# Fitting an antibody to a CdiI immunity protein

A phenylalanine sits just ahead of the two glutamates that end the chain of our target, a CdiI immunity protein domain-containing protein from Streptomyces. It is a large, oily side chain in a highly charged stretch of sequence. The binder is an antibody Fv, and each design adds script-chosen mutations to the best version so far, called the baseline. All structures and binding effects here come from computation rather than measurement.

The target: MAVPHEDLVQMITDILSPKAAVRDRAADTTTDLTSSYSEEDVRVLVRALAAAAALESNQSALEAQLHAISEIDVTGLAHPDDFYYLRQINRETLPEQLEEYLRDLFEE

The starting antibody: VH: QVQLQESGPGLVKPSETLSLTCTVSGFLVSNHALHWVRQAPGKGLEWLGVIDRLGDTTYNTPFTSRLTISVDTSKNQFSLKLSSVTAADTAVYYCARKEDGGFLHWGQGTLVTVSS VL: EIVLTQSPDFQSVTPKEKVTITCRASQSVGKYLHWYQQKPDQSPKLLIKHVSTLASGIPSRFSGSGSGTDFTLTINSLEAEDAATYYCQQSDKYPYTFGQGTKLEIK

Computed backbone of the complex, before any changes:
């Protein structure tokens, strides 16, 4: 089953919203129906969430984005290059709990 | 069910390259990091290195010039090459995968003997 | 590089007794300390992850404790099948390192 195109576009729009509260809520919402995502849905959502996370200055939104990526990754449908932008996050300045998401995603 | 199996020649001559394959099932090599660990006879465990899911490698310091870890996604396999081997490289070689922080999944190990 | 030093190197123990193995790290490893059991001619078996969490299928007589640099593996009421070599391992920083091992034998 796949997410309708219009709904997927809206999810991506909200993931990349200029408002932190919208980005935070959008990230959380992506985890509601992970079993319903197609491979293309997963890849697009992970890429959007990773791009948002790489630019994120709001800590609550960043946690929501990293958590969402971790939950969606359980599907096994993401490809290695979908995580590319996560490498741009400065891990030295992250709180330990947020850095742990990256450690788990990269199985360090 | 996650399974890992090492394979390769059991005997390698000094100065040559040791080459091993880790064949996996129950997961895709593109979705997980894979580690190599070895154990000389009667000795402890020594971590050799890792290839992460993005294809980046990190090697233990003594091996940085001799070790290559790689992945072949089409065969769902990892490989290890260790060049310029000596008797000190005689060991059982394991591939291993982490789950939830620890190395839960190990291959059975393959003994490689370096001898003339 | 983080050095892990286990104590003792070897212990001969009587069944049903309590066994304690220590692991000391040369610098803090936080919670990223794990324990493995290895029997002759077998692969290592994960016992405890993240200091104190038992891996799936591991008997409750095994427990782990500690923090930072000092860690302990405890076997309450040793069974004959527990004769093995035990290793601690840190995953806090590359390169990952193992302790030198502790061999337990049955008297």
């Amino acid at each position: 089953m796949a997410v309708p195109h219009e709904d997927l576009v809206q999810m991506i729009t909200d993931i990349l919203s200029p408002k932190a509260a919208v980005r935070d809520r959008a990230a959380d919402t992506t985890t509601d129906l992970t079993s319903s995502y197609s491979e293309e849905d997963v890849r697009v959502l992970v890429r959007a969430l990773a791009a948002a996370a790489a630019l994120e200055s709001n800590q609550s939104a960043l946690e929501a984005q990293l958590h969402a990526i971790s939950e969606i990754d359980v599907t096994g449908l993401a490809h290695p290059d979908d995580f590319y932008y996560l490498r741009q996050i400065n891990r030295e300045t992250l709180p330990e709990q947020l850095e742990e998401y990256l450690r788990d995603l990269f199985e360090e | 069910q996650v399974q890992l199996q090492e394979s390769g020649p059991g005997l390698v001559k000094p100065s040559e390259t040791l080459s091993l394959t880790c064949t996996v099932s129950g997961f895709l090599v593109s979705n997980h990091a894979l580690h190599w660990v070895r154990q000389a006879p009667g000795k402890g465990l020594e971590w050799l290195g890792v290839i992460d899911r993005l294809g980046d490698t990190t090697y233990n310091t003594p091996f940085t010039s001799r070790l290559t870890i790689s992945v072949d996604t089409s065969k769902n396999q990892f490989s290890l090459k260790l060049s310029s081997v000596t008797a000190a490289d005689t060991a059982v070689y394991y591939c291993a995968r982490k789950e939830d922080g620890g190395f839960l999944h190990w291959g059975q190990g393959t003994l490689v003997t370096v001898s003339s | 590089e983080i050095v892990l030093t286990q104590s003792p190197d070897f212990q001969s123990v009587t069944p049903k007794e309590k066994v304690t193995i220590t692991c000391r790290a040369s610098q803090s490893v936080g919670k990223y300390l794990h324990w493995y059991q290895q029997k002759p001619d077998q692969s290592p078996k994960l016992l405890i992850k993240h200091v104190s969490t038992l891996a799936s299928g591991i008997p409750s007589r095994f427990s782990g404790s500690g923090s930072g640099t000092d860690f302990t593996l405890t076997i309450n009421s040793l069974e004959a099948e527990d004769a093995a070599t035990y290793y601690c391992q840190q995953s806090d920083k590359y390169p990952y390192t193992f302790g030198q091992g502790t061999k337990l034998e049955i008297k």

Antibody residues carry H: for the heavy chain or L: for the light, and are numbered sequentially along each chain. Residues without a prefix belong to the target.

## H:N31S/H:L54I/L:Y32R

Is this design a weaker or stronger partner than the starting antibody? Far stronger, the prediction says. None of the original residues holds a steady contact. With the mutations, the pose shifts: H:Ile54 in CDR-H2 nestles against Pro80, Arg87 and Phe106, and its neighbor H:Arg53 also meets Phe106. In CDR-L1, L:Arg32 forms a salt bridge with Glu100 and lies against Arg103 despite their shared charge. H:Ser31 stays unengaged.

A branched hydrocarbon suits the proline and phenyl rings, and a positive charge suits glutamate, so either could contribute. All three mutations enter the baseline.

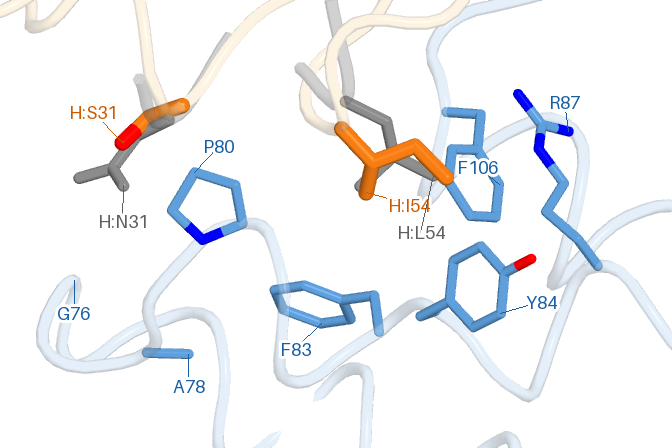
H:L54I and H:N31S, with old side chains gray, new ones orange, and target residues including Pro80, Arg87 and Phe106 blue. Each close-up shows one of several predicted models, with close polar atoms joined by dashes; the text follows the consensus of the predictions, so the two can differ.

## H:A33V/H:D56Y/L:R32G

Would these mutations be a gain or a loss for binding? A large predicted loss. In the baseline, H:Ala33 hydrogen-bonds through its backbone to Glu107, H:Asp56 pairs with Arg87, and L:Arg32 pairs with Glu100. The design has no reliable pose to inspect, but neither tyrosine nor glycine can form those salt bridges, which may explain the drop.

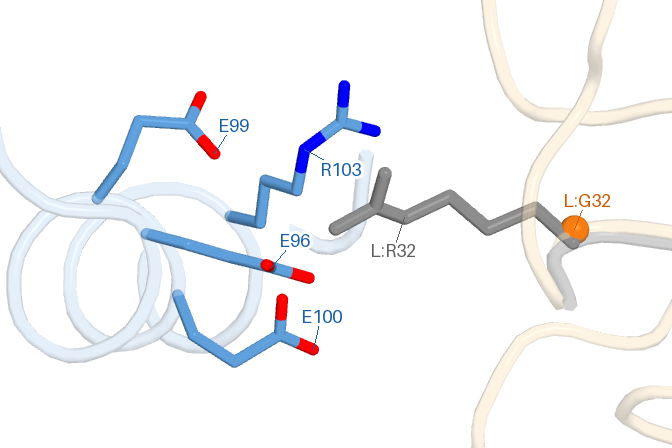
L:R32G overlaid on the baseline pose, near Glu100 and Arg103.

## H:A33S/L:Y94R/L:Y96F

Does this combination strengthen, weaken or preserve binding? It weakens it, by the computed estimate. H:Ser33 keeps the backbone bond to Glu107 and adds a hydrogen bond to the backbone of Phe106. In CDR-L3, tyrosines that only grazed the target's tail give way to L:Arg94 and L:Phe96, both resting against Glu108, the arginine with a salt bridge. These contacts look favorable and don't explain the result. The baseline stays.

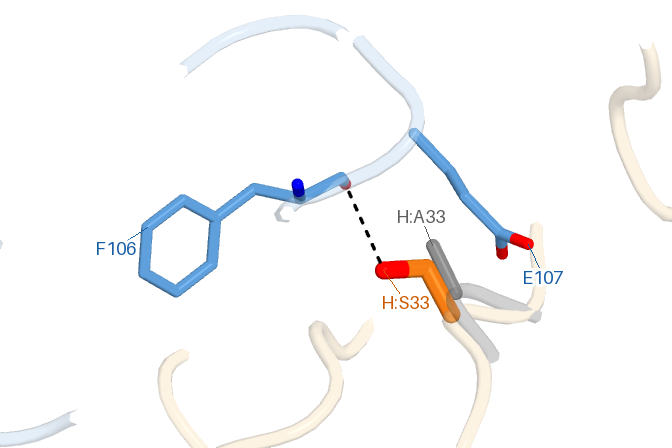
H:A33S beside Phe106 and Glu107.

## H:H32R/L:D92Q/L:Y94K

Does this set improve binding, or is it a liability? Neither; it is predicted to be about neutral. H:His32 in CDR-H1 hydrogen-bonds to Glu107, whereas H:Arg32 leans on Glu108. L:Gln92 keeps the backbone bond to Arg103 but loses the aspartate's salt bridge, while L:Lys94 gains one with Glu107. Gains and losses may cancel, and the mutations are not kept.

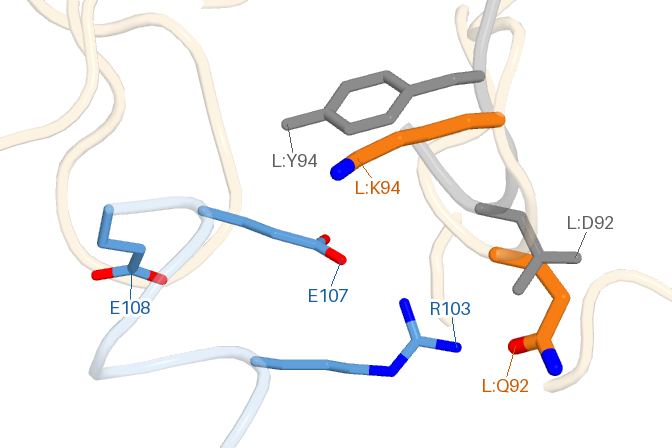
L:D92Q and L:Y94K with Arg103, Glu107 and Glu108.

## H:D56Q/H:K98D/L:R32N

Would this design bind better or worse than the baseline? Far worse, as modelled, and no dependable pose emerges. Neutral amides replace the charged partners of Arg87 and Glu100. H:Lys98 in CDR-H3, which hydrogen-bonds to the backbone of Glu108, becomes an aspartate that the acidic tail would probably repel.

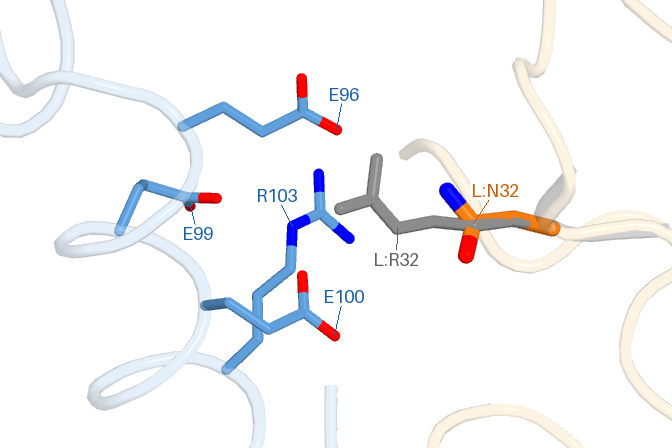
L:R32N placed on the baseline pose, near Glu96, Glu100 and Arg103.

## H:R53Q/L:R32Y/L:Y96F

Do these mutations make a weaker or stronger partner? A much weaker one, by prediction. In the baseline, H:Arg53 forms a salt bridge with Asp73, lies against Phe83 and Phe106, and hydrogen-bonds to the backbone of Leu105. Here the antibody docks differently: H:Gln53 meets Leu33, L:Tyr32 meets His67, and L:Phe96 has no lasting contact. Shorter, uncharged glutamine may be unable to anchor the earlier pose, though its effect isn't isolated.

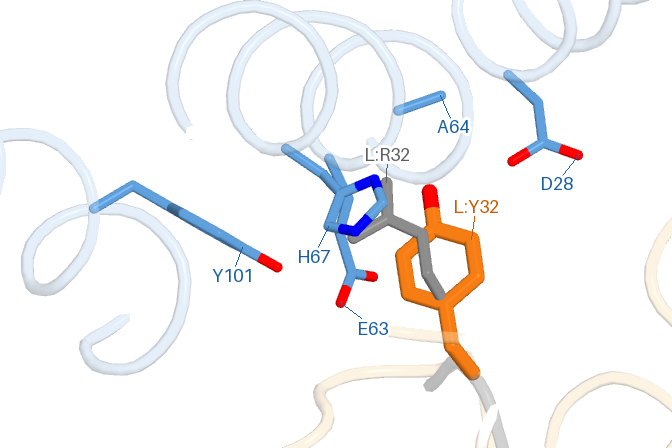
L:R32Y near Glu63, His67 and Tyr101, with the baseline antibody laid onto the new pose.

## H:A33E/H:R53H/H:K98N

Is this trio a gain or a loss for binding? A heavy loss in the computation, which cannot place the antibody with confidence. Judging from the baseline, histidine probably lacks H:Arg53's reach to Asp73. The other mutations put an acid beside Glu107 and remove a positive charge beside Glu108, both plausibly unwelcome there.

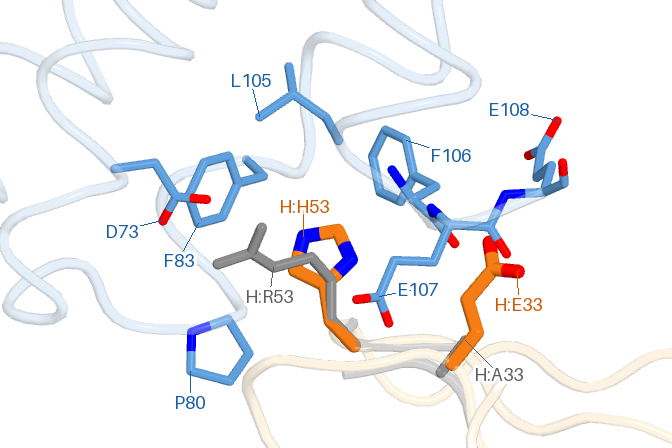
H:R53H and H:A33E on the baseline pose, with Asp73, Phe106 and Glu107.

## H:S30D/H:R53Y/L:R32A

Should we expect stronger, weaker or unchanged binding? Much weaker, by this prediction. H:Ser30 normally touches Pro80, which offers aspartate no complementary charge. Tyrosine cannot reproduce H:Arg53's salt bridge, and L:Ala32 is probably too short to reach Glu100 or Arg103. Without a trustworthy pose, these remain inferences.

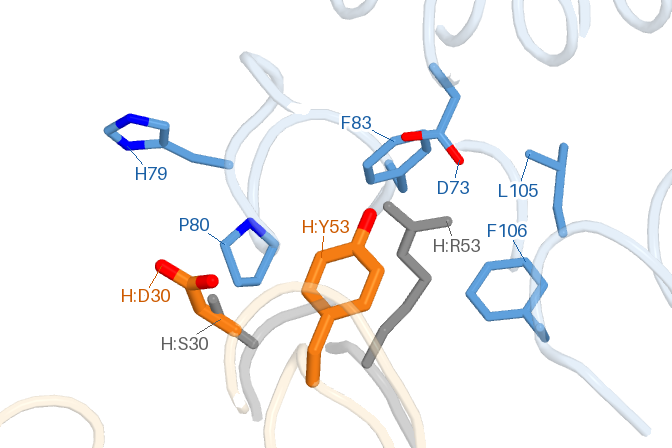
H:R53Y and H:S30D overlaid on the baseline pose, near Asp73, Pro80 and Phe83.

## H:S30Y/H:H32K/L:D92L

Are these mutations an improvement or a liability? A predicted liability. H:Tyr30 extends the serine's Pro80 contact to His79, and H:Lys32 trades histidine's hydrogen bond and packing with Glu107 for a salt bridge. L:Leu92 retains the backbone bond to Arg103 but gives up the charge pairing. The lost interactions may outweigh the new ones, and the baseline stands.

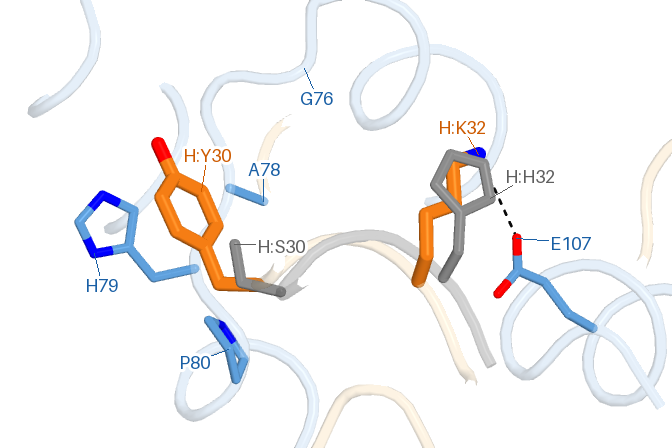
H:S30Y and H:H32K with His79, Pro80 and Glu107.

## H:I54P/H:K98I/L:S91T

Would this design bind better or worse than the baseline? It is expected to bind far worse, and its placement is uncertain. Proline may distort the loop where H:Ile54 fits against Pro80, Arg87 and Phe106. An isoleucine side chain cannot replace H:Lys98's hydrogen bond to Glu108. L:Ser91 only brushes Arg103, so threonine's part is hard to judge.

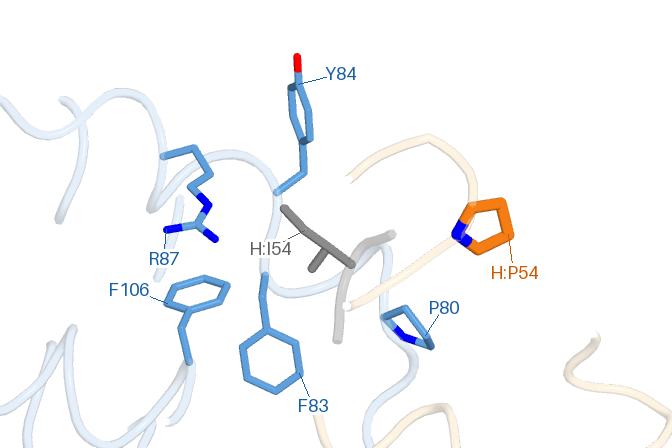
H:I54P on the baseline pose, among Pro80, Arg87 and Phe106.

## H:H35N/L:G30R/L:R32Y

Is this design a weaker or stronger partner? Stronger, according to the prediction. Where glycine made no steady contact, L:Arg30 forms salt bridges with Glu96 and Glu99, although it sits near the positive Arg103. L:Tyr32 trades arginine's salt bridge for hydrogen bonds to Glu96 and Glu100, and rests on Arg103 without a like charge. L:Lys31 now pairs with Glu100.

In the heavy chain, H:Asn35 loses histidine's faint touch on Glu107, while H:Lys98 settles against Glu108. A closer match between CDR-L1 and the acidic helix is a plausible explanation, though no mutation is tested alone. All three join the baseline.

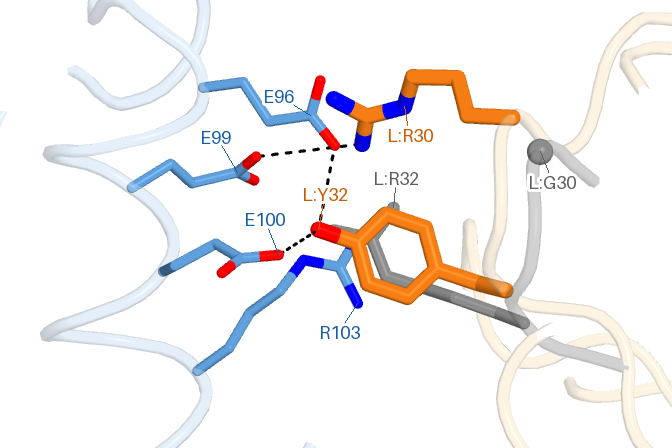
L:R32Y and L:G30R with Glu96, Glu99, Glu100 and Arg103.

## H:S30A/H:H32Q/L:Y96F

Would these mutations be a gain or a loss against the new baseline? A large computed loss. H:Ala30 lets go of Pro80, H:Gln32 loses histidine's hold on Glu107 and merely skims Glu108, and L:Phe96 remains peripheral. H:Ala33 also loses its backbone bond, while H:Lys98 leaves Glu108 to pair with Glu107, close to the positive Arg103. These modest substitutions seem to unsettle the whole grip on the tail.

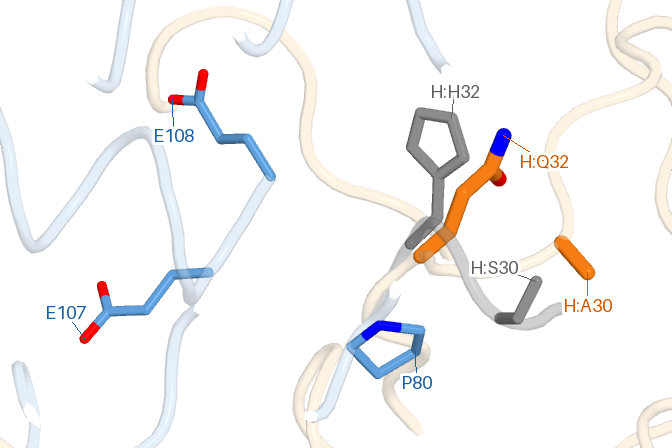
H:H32Q and H:S30A with Pro80, Glu107 and Glu108.

## H:H32N/H:D52S/H:R53I

Does this set strengthen, weaken or preserve binding? It weakens it sharply, by the modelled estimate, and yields no convincing pose. In the baseline, H:Asp52 pairs with Arg87, H:Arg53 pairs with Asp73, and both touch Phe106. Serine and isoleucine erase those charges, probably undermining CDR-H2's fit, while asparagine may miss H:His32's bond to Glu107.

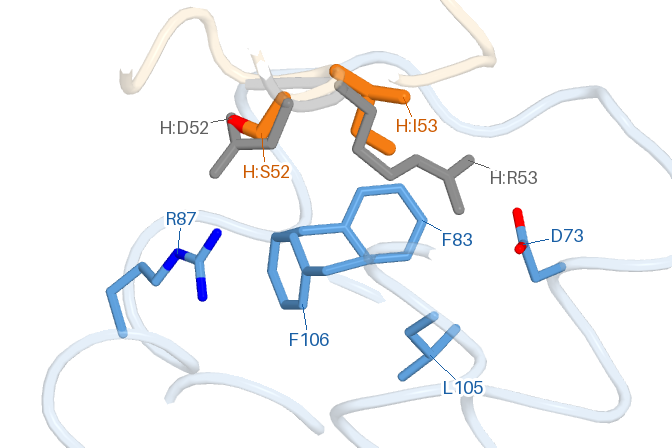
H:R53I and H:D52S placed on the baseline pose, with Asp73, Arg87 and Phe106.

## H:R53Y/L:R30F/L:Y94H

Do these aromatic substitutions improve binding, or are they a liability? A serious liability, as predicted. The bound arrangement is unresolved, but neutral rings cannot supply H:Arg53's salt bridge to Asp73 or L:Arg30's to Glu96 and Glu99. That seems a likelier cause than changing L:Tyr94, which hardly reaches Glu108.

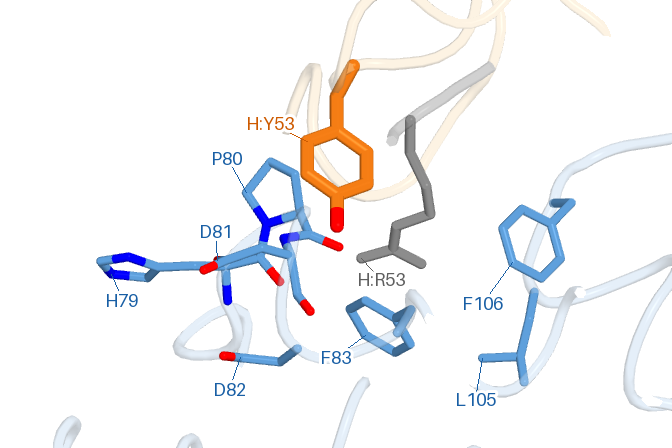
H:R53Y on the baseline pose, near Phe83, Leu105 and Phe106.

## H:R53M/H:I54W/L:Y94K

Would this design bind better or worse than the baseline? Far worse, the computation suggests, with no reliable pose. Methionine keeps some of H:Arg53's greasy length but lacks the polar tip that engages Asp73 and Leu105. Tryptophan may crowd isoleucine's spot beside Pro80 and Phe106. L:Y94K appeared earlier in a neutral design, making it a less obvious suspect.

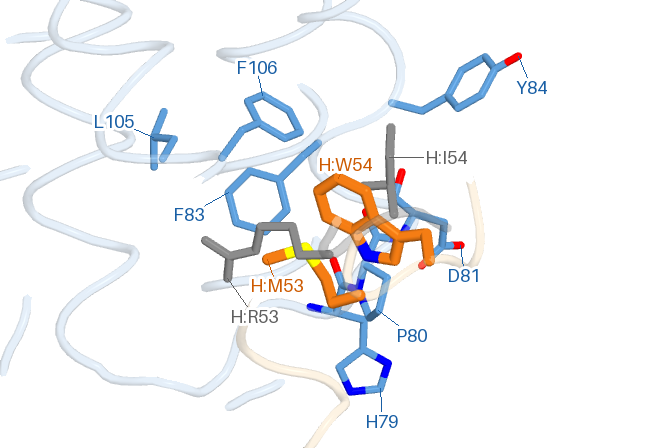
H:I54W and H:R53M overlaid on the baseline pose, with Pro80, Phe83 and Phe106.

## H:S30A/H:D52E/L:Y96F

Would these conservative mutations be a gain or a loss? A large predicted loss, with the antibody's position left uncertain. Glutamate keeps H:Asp52's charge, but its extra length may spoil the fit against Arg87 and Phe106. It cannot take sole blame: H:S30A beside Pro80 and L:Y96F beside the tail also occurred together in an earlier large loss.

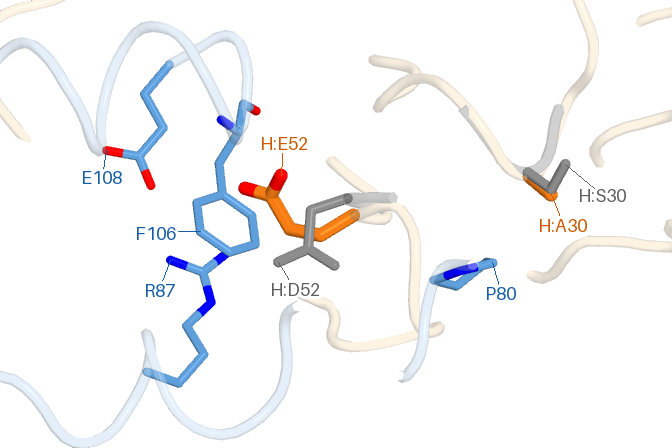
H:D52E and H:S30A on the baseline pose, with Pro80, Arg87 and Phe106.

## What this target wants from a binder

The best design combines H:N31S/H:H35N/H:L54I/L:G30R, with L:Tyr32 restored to its starting identity. It is predicted to bind far better than the starting antibody, through a confidently modelled interface.

Its sequence: VH: QVQLQESGPGLVKPSETLSLTCTVSGFLVSSHALNWVRQAPGKGLEWLGVIDRIGDTTYNTPFTSRLTISVDTSKNQFSLKLSSVTAADTAVYYCARKEDGGFLHWGQGTLVTVSS VL: EIVLTQSPDFQSVTPKEKVTITCRASQSVRKYLHWYQQKPDQSPKLLIKHVSTLASGIPSRFSGSGSGTDFTLTINSLEAEDAATYYCQQSDKYPYTFGQGTKLEIK

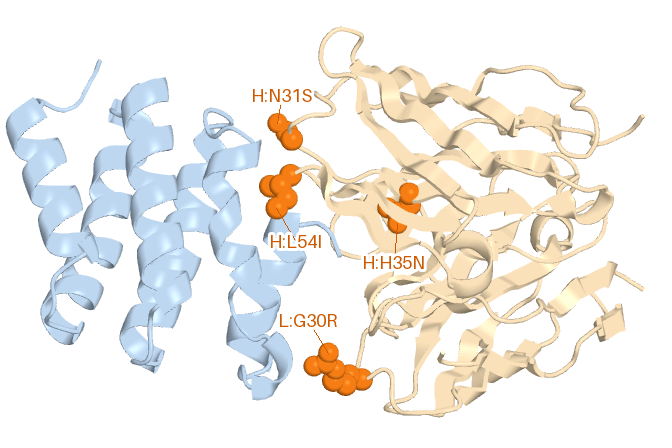
The final complex, with the target pale blue, the antibody pale orange, and side chains that differ from the start as orange spheres.

Around Phe106, the predictions favor a CDR-H2 that combines close packing with matched charges. H:Asp52 and H:Asp56 face Arg87, H:Ile54 provides a compact hydrophobic contact, and H:Arg53 lies against Phe83 and Phe106 while reaching Asp73. Every design that replaces this arginine fares far worse.

Along the helix bearing Glu96, Glu99 and Glu100, they favor positive L:Arg30 and L:Lys31 beside a hydrogen-bonding ring, L:Tyr32, with acidic L:Asp92 answering Arg103. At the tail, they favor H:His32, the backbone of H:Ala33 and a positive H:Lys98 to hold Glu107 and Glu108.

The predictions argue against stripping CDR-H2's charges, replacing H:Ile54 with proline or tryptophan, putting small residues at L:32, or bringing acids toward the tail. Because the mutations always come in groups, these preferences are inferred from combinations, and an added salt bridge does not guarantee better predicted binding.